Computational notebook: a minibinder for a Ferritin/DPS domain-containing protein

Target, Ferritin/DPS domain-containing protein: MVSNSASGRRKKEVIMATPAINIGIEENARVEIADGVSRVLADSYSLYLKTHNFHWNVTGPMFNSLHNMFEEQYTELATAVDDIAERIRALGARAPGSYSEYAKLTSIPEESSTPDAQEMIRQLVTGHEIVARTAREVFATADEAHDEPTADLLTERMQLHEKTAWMLRSMLE

Starting binder: DERAELERRLARVQARKRELEREVADMRQSPHHLSPDDLEAFQEILRIFEDRIRRFRARIAAA

Modelled complex:
Amino acid sequence: MVSNSASGRRKKEVIMATPAINIGIEENARVEIADGVSRVLADSYSLYLKTHNFHWNVTGPMFNSLHNMFEEQYTELATAVDDIAERIRALGARAPGSYSEYAKLTSIPEESSTPDAQEMIRQLVTGHEIVARTAREVFATADEAHDEPTADLLTERMQLHEKTAWMLRSMLE
Amino acid sequence: DERAELERRLARVQARKRELEREVADMRQSPHHLSPDDLEAFQEILRIFEDRIRRFRARIAAA
């Protein structure tokens, strides 16, 4: 690829501009990956809100264990959304950062009422599996482009969410 | 240094693979049900790691 510098090599004045992204991944691939990772971000933030909601509102004989477990899960998600958003930024894209953007991007249904504890667990199993599937779909794109940091992030998310879904499902046994 | 970076990435994925293998072994020893679908999901991640390891090794050999 020919290096196409807009600044030219022989200018009388040097204009200090923000450097273009040059991390060894083509712009078209970076856009496609960032769009996919934006879907992972939206799913993760949606799951964070749902898990937070359930932490506040859970009742019944499993209260202590679920209250603590949901807190651990939304706390982990709060950290993860930073990592995911920063990867989008590293790819040169704006990270979506509003609930209206997330509503358009996410595959996780909202919960606006208070289901019982067992239904809360079922919805969180579904939510974790949705994030894992979204991450898996985007992984193929990142992997093809040799975007190794994104591939690493996405496999980390797959592994965590699949294990969390198994743990949640185990509570319904 | 492309070779050194590839070697660091290979080592990272190998470590991640060993960790996931240990986690799967622990889940199999658990009294909780690990369904065939759950196991397949983890095994798919292990296959991803194996494929990346193979590809990193090939790139290192060619470097």

The structures and binding effects below are all computed, and however plausible they look, none has been measured.

1. The incumbent, meaning the best design so far, was at this point the starting binder. The mutation was R9→W, in the binder's first helix. R9 had lain against the target's E148. R9→W is worth a look, because it is predicted to improve binding to the target. It was carried forward. W9 covered the target's E148, P149 and D152, and the binder's R16 now formed a salt bridge with D152. The likely reason is that a broad aromatic side chain buries more surface here, notably beside the apolar P149, than arginine did.

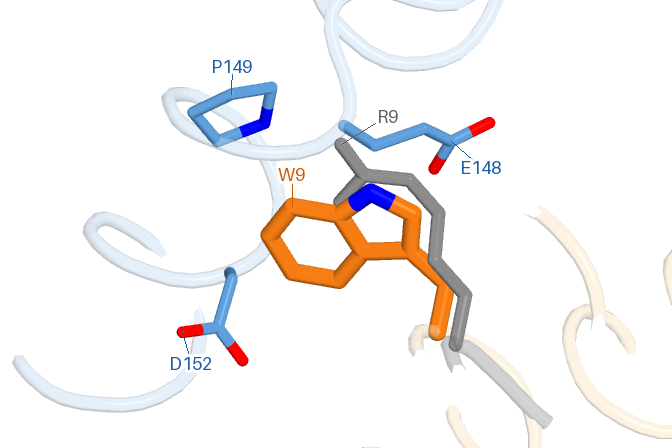
Close-up of R9→W, with the old side chain in gray, the new one in orange and the target's E148, P149 and D152 in blue. Dashes in these pictures mark polar contacts in a single prediction; the discussion ignores those that don't recur across predictions.

2. The next mutation was E19→D, also in helix 1. E19 had only grazed the target's Q159. E19→D / the target: no effect predicted. The incumbent stayed. D19 made no lasting contact with the target, while the binder's E44, in helix 2, settled against the target's R136. Aspartate keeps the charge but is shorter, so it probably gave up a touch that had been worth little.

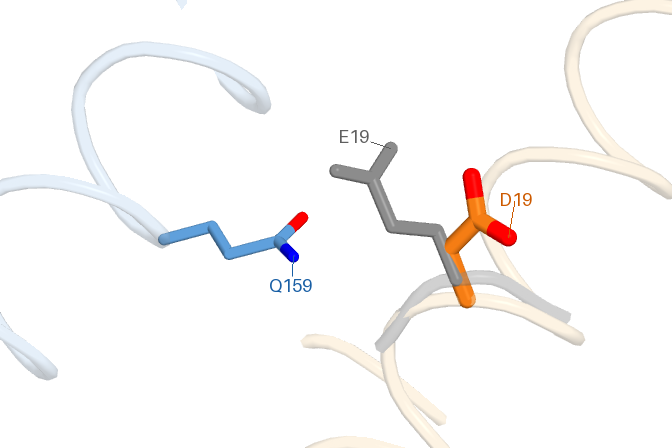
Close-up of E19→D beside the target's Q159.

3. This mutant carried two mutations, L20→I in helix 1 and L34→Q in the loop between the helices. L20 had packed against the target's Q159, and L34 against its W166. Summary for L20→I with L34→Q: a predicted setback. The incumbent stayed. I20 still covered Q159, but Q34 hardly met W166. The binder's D38 also came near the target's E129, which has the same charge. A polar amide probably suits the large aromatic W166 less well than leucine, though the pair was not separated.

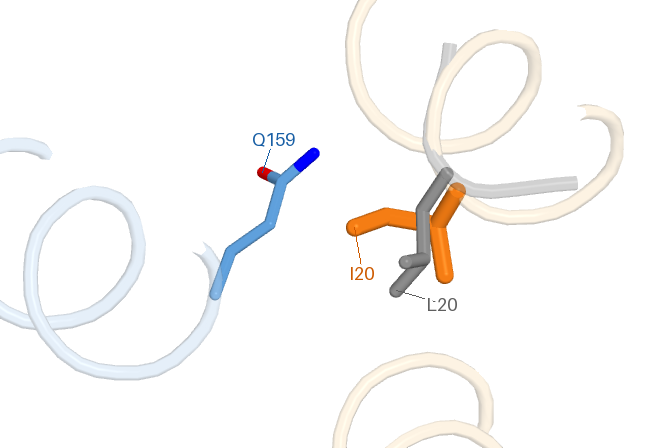
Close-up of L20→I against the target's Q159.

4. Two helix 1 mutations came together, E19→S and E23→D. E19 had grazed the target's Q159, and E23 had hydrogen-bonded to it. Against the target, the E19→S, E23→D variant is predicted to perform better than the running best. It became the incumbent. S19 now hydrogen-bonded to Q159. D23 kept its own bond there and added a salt bridge to the target's K163. The new pairing of opposite charges may explain the gain, but neither mutation was tried alone, so the credit is shared.

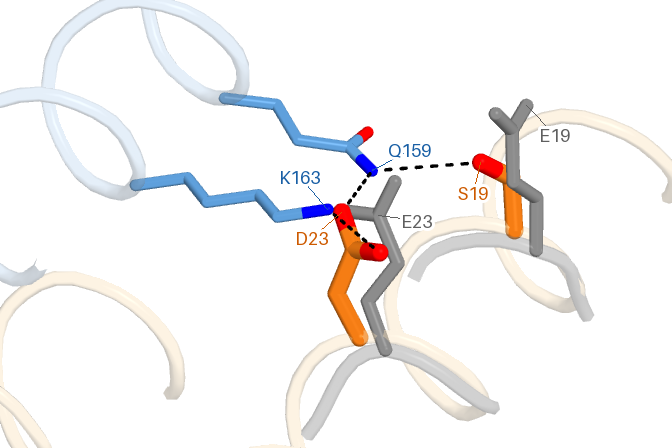
Close-up of E19→S and E23→D beside the target's Q159 and K163.

5. The mutation was L20→V, in helix 1, where L20 packed against the target's Q159. L20→V is worth a look, because it is not predicted to move binding to the target. The incumbent stayed. V20 held the same contact, though the binder's E44 no longer lay against the target's R136. Valine is smaller but still apolar, which is probably enough at this spot.

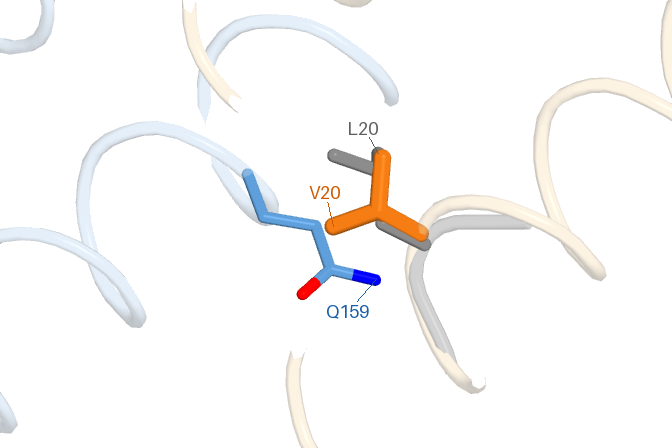
Close-up of L20→V against the target's Q159.

6. This mutant combined E5→Y, near the start of helix 1, with R55→K in helix 2. E5 had no lasting contact with the target, and R55 formed a salt bridge with its D143. E5→Y with R55→K / the target: no effect predicted. The incumbent stayed. Y5 only brushed the target's E148 and P149, and K55 kept the salt bridge. Lysine carries the same positive charge as arginine, which fits the unchanged result.

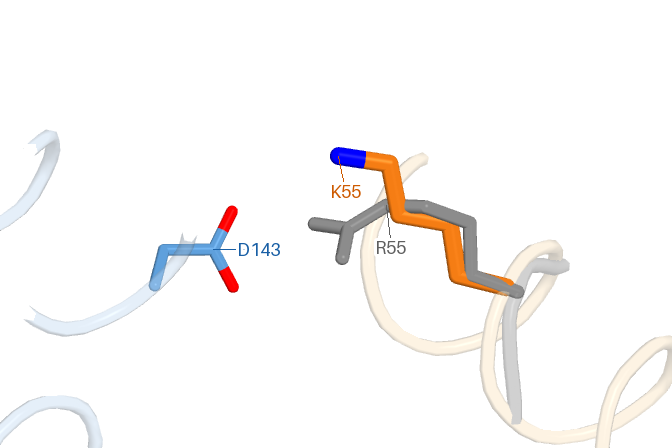
Close-up of R55→K facing the target's D143.

7. Two mutations were paired, M27→I at the end of helix 1 and A41→R in helix 2. M27 had packed against the target's W166, and A41 against its E162. Summary for M27→I with A41→R: a neutral change, as predicted. The incumbent stayed. I27 still covered W166. R41 lay along E162 but also sat near the target's R136, a like charge. Exchanging one apolar side chain for another at 27 plausibly cost little, while at 41 attraction and repulsion may have offset each other.

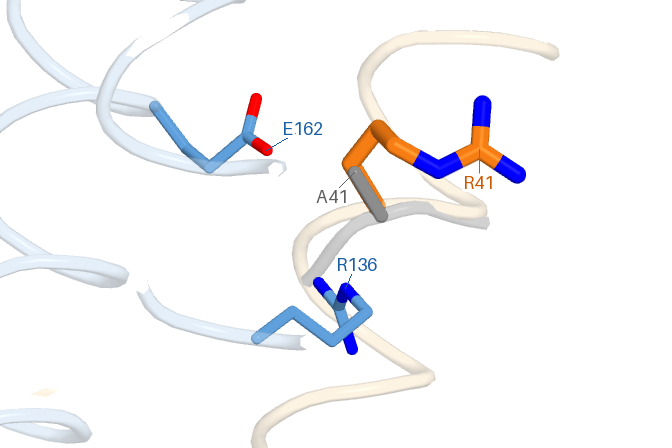
Close-up of A41→R between the target's R136 and E162.

8. Helix 1 took both mutations, R12→Y and D23→E. R12 had formed a salt bridge with the target's D152. D23 had bonded to its Q159 and K163. Against the target, the R12→Y, D23→E variant is predicted to perform worse than the running best. The incumbent stayed. Y12 hydrogen-bonded to D152 and E156, and E23 kept all of D23's contacts. The likelier cause is therefore at 12, where tyrosine has no positive charge to set against two acids, but the pair was not separated.

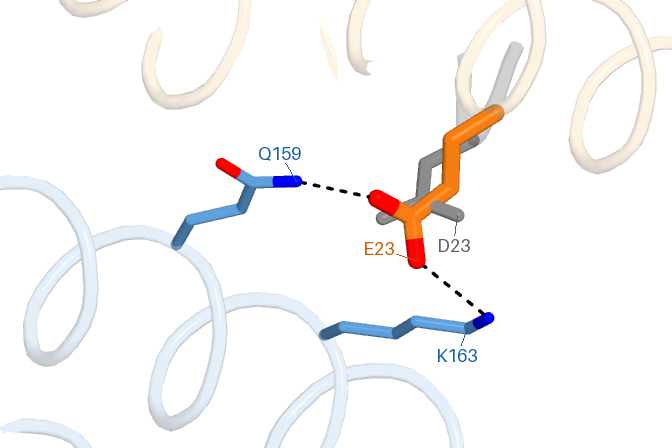
Close-up of D23→E beside the target's Q159 and K163.

9. Both mutations trimmed helix 2, I45→V and F56→I. I45 had packed against the target's M158 and Q159, and F56 against its E148. I45→V with F56→I is worth a look, because it is predicted to impair binding to the target. The incumbent stayed. V45 made only light touches, and I56 had no lasting contact. Each new side chain is smaller, so lost packing probably explains the result, in shares that cannot be told apart. The binder's R12 also lost its salt bridge with the target's D152.

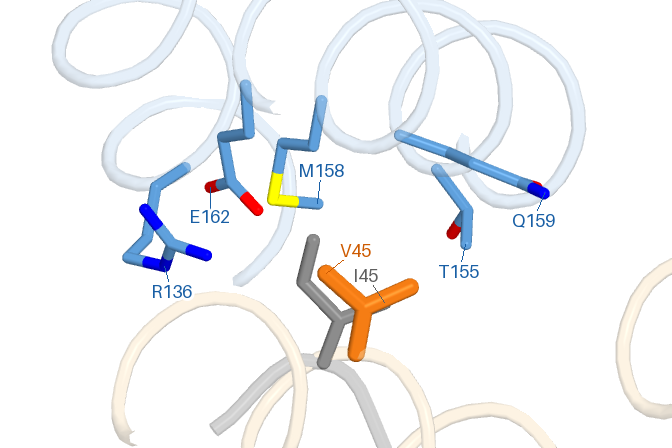
Close-up of I45→V among the target's R136, T155, M158, Q159 and E162.

10. This mutant paired W9→M with D23→Q, both in helix 1. W9 had covered the target's E148, P149 and D152, and D23 had joined a hydrogen bond to Q159 with a salt bridge to K163. W9→M with D23→Q / the target: strongly unfavorable, by prediction. The incumbent stayed. M9 reached only E148, while Q23 kept the bond to Q159 but not the salt bridge. Lost aromatic surface and a lost charge are both plausible causes, and the trial does not weigh one against the other.

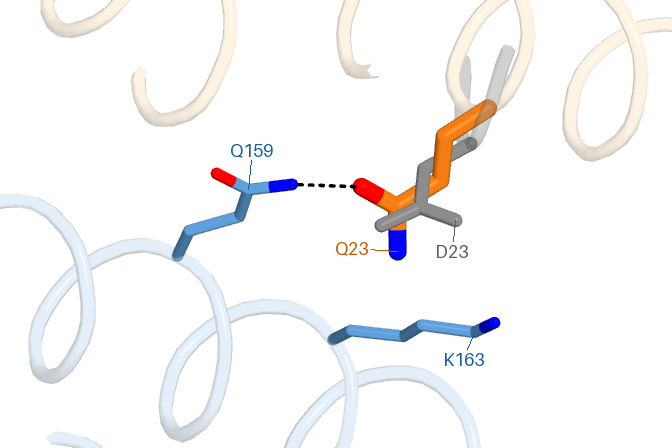
Close-up of D23→Q beside the target's Q159 and K163.

11. The mutations were D23→L in helix 1 and R55→K in helix 2. D23 had bonded to the target's Q159 and K163, and R55 to its D143. Summary for D23→L with R55→K: a predicted setback. The incumbent stayed. L23 merely lay against K163, and K55 kept its salt bridge. Since the contact at 55 survived, the loss more likely came from 23, where leucine can neither hydrogen-bond through its side chain nor balance lysine's charge.

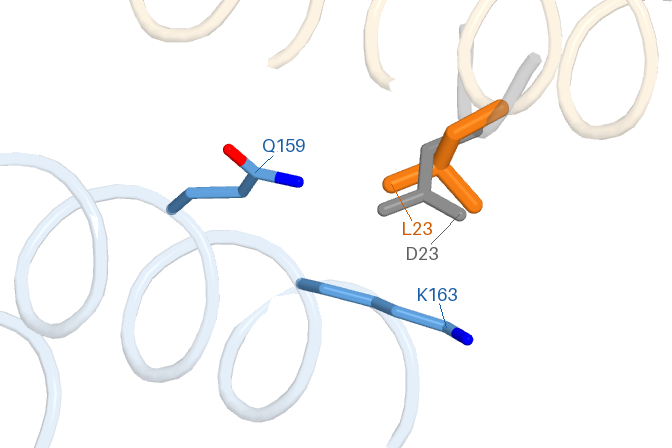
Close-up of D23→L beside the target's Q159 and K163.

12. This mutant combined L20→R in helix 1 with R55→S in helix 2. L20 had packed against the target's Q159, and R55 had held its D143 by a salt bridge. Against the target, the L20→R, R55→S variant is predicted to perform worse than the running best. The incumbent stayed. R20 gained a salt bridge with the target's E162 and a hydrogen bond to the backbone of Q159, whereas S55 touched nothing steadily. The short, uncharged serine may have cost more than R20 gained, but S19 and D23 also lost their bonds to Q159.

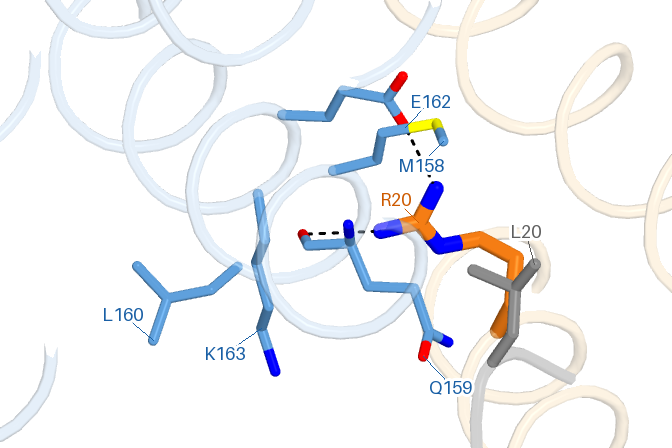
Close-up of L20→R near the target's M158, Q159, L160, E162 and K163.

13. The mutation was E44→D, in helix 2, where E44 lay against the target's R136. E44→D is worth a look, because it is not predicted to move binding to the target. The incumbent stayed. D44 formed a salt bridge with R136. Both side chains are acidic and suit a positive partner, which may be why the exchange mattered so little.

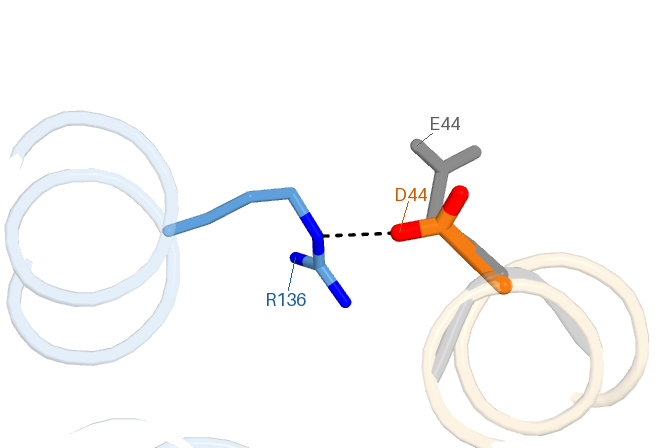
Close-up of E44→D facing the target's R136.

14. The mutations were M27→E, at the end of helix 1, and R55→Y in helix 2. M27 had packed against the target's W166, and R55 had bridged to its D143. M27→E with R55→Y / the target: strongly unfavorable, by prediction. The incumbent stayed. E27 still lay against W166, and Y55 turned to the target's H146, hydrogen-bonding to it. A charged group against an aromatic ring and the missing salt bridge to D143 are both likely costs, unresolved here.

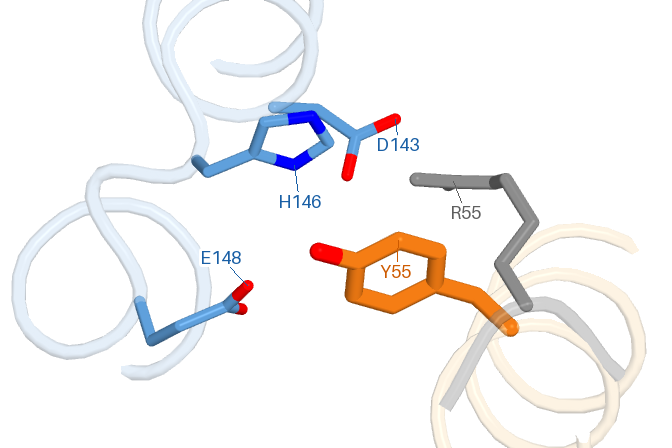
Close-up of R55→Y near the target's D143, H146 and E148.

15. The mutation was R55→K, this time alone. R55 formed a salt bridge with the target's D143. Summary for R55→K: a neutral change, as predicted. The incumbent stayed. K55 made the same salt bridge, so positive charge seems to be what this position needs, more than arginine in particular.

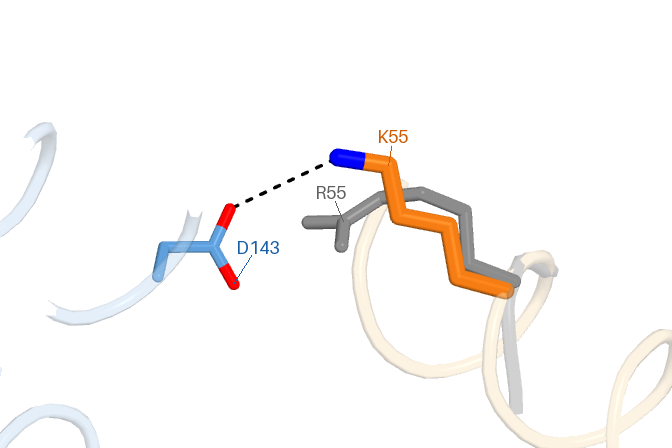
Close-up of R55→K, made alone, facing the target's D143.

16. This mutant joined M27→E in helix 1 to R52→H in helix 2. M27 had packed against the target's W166. R52 had lain along its F139 and bridged to D143 and E148. Against the target, the M27→E, R52→H variant is predicted to perform far worse than the running best. The incumbent stayed. E27 still met W166, and H52 kept F139 but neither salt bridge. Losing two charge pairings probably hurt, as may the acid at 27, and the two were not separated.

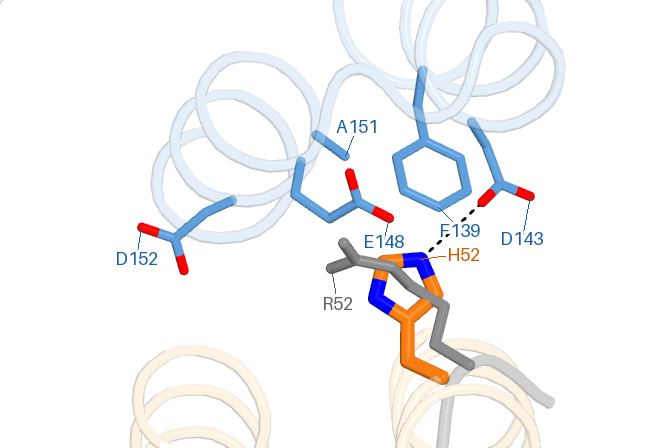
Close-up of R52→H near the target's F139, D143, E148, A151 and D152.

The overall best design was therefore the mutant from paragraph 4, which differs from the starting binder by R9→W, E19→S and E23→D.

Final binder: DERAELERWLARVQARKRSLERDVADMRQSPHHLSPDDLEAFQEILRIFEDRIRRFRARIAAA

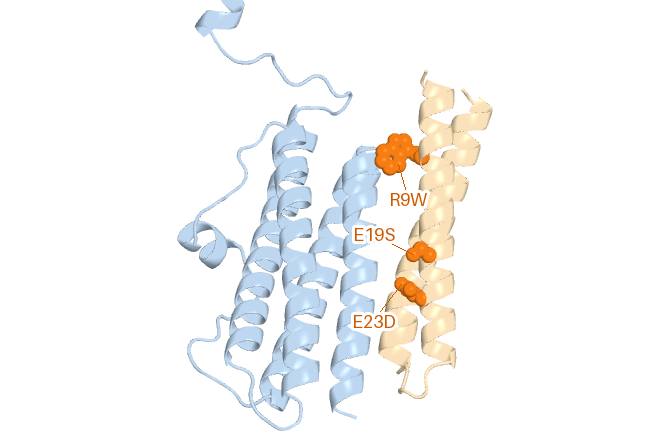
The whole final complex, with the target in pale blue, the binder in pale orange and the side chains that differ from the start as orange spheres.

What this target wants from a binder, as far as the predictions favor anything, is positive charge over its acidic patch and apolar cover elsewhere. Against the target's D143, E148 and D152, they favor arginine at binder positions 12 and 52 and arginine or lysine at 55; every mutant lacking one of these charges fared worse, though always with a second mutation. Position 9, beside P149, favors tryptophan over arginine, and probably over methionine. Position 23 favors an acid facing K163, and glutamine or leucine there appeared only in weaker pairs. Position 44 accepts either acid opposite R136.

For W166, the predictions favor an apolar side chain at 27, methionine or isoleucine, and probably leucine at 34. Glutamate at 27 is best avoided, since both mutants carrying it fell far behind, each with another suspect change. Position 20 tolerates leucine or valine over Q159. Isoleucine at 45 and phenylalanine at 56 look worth keeping, because trimming both together was unfavorable.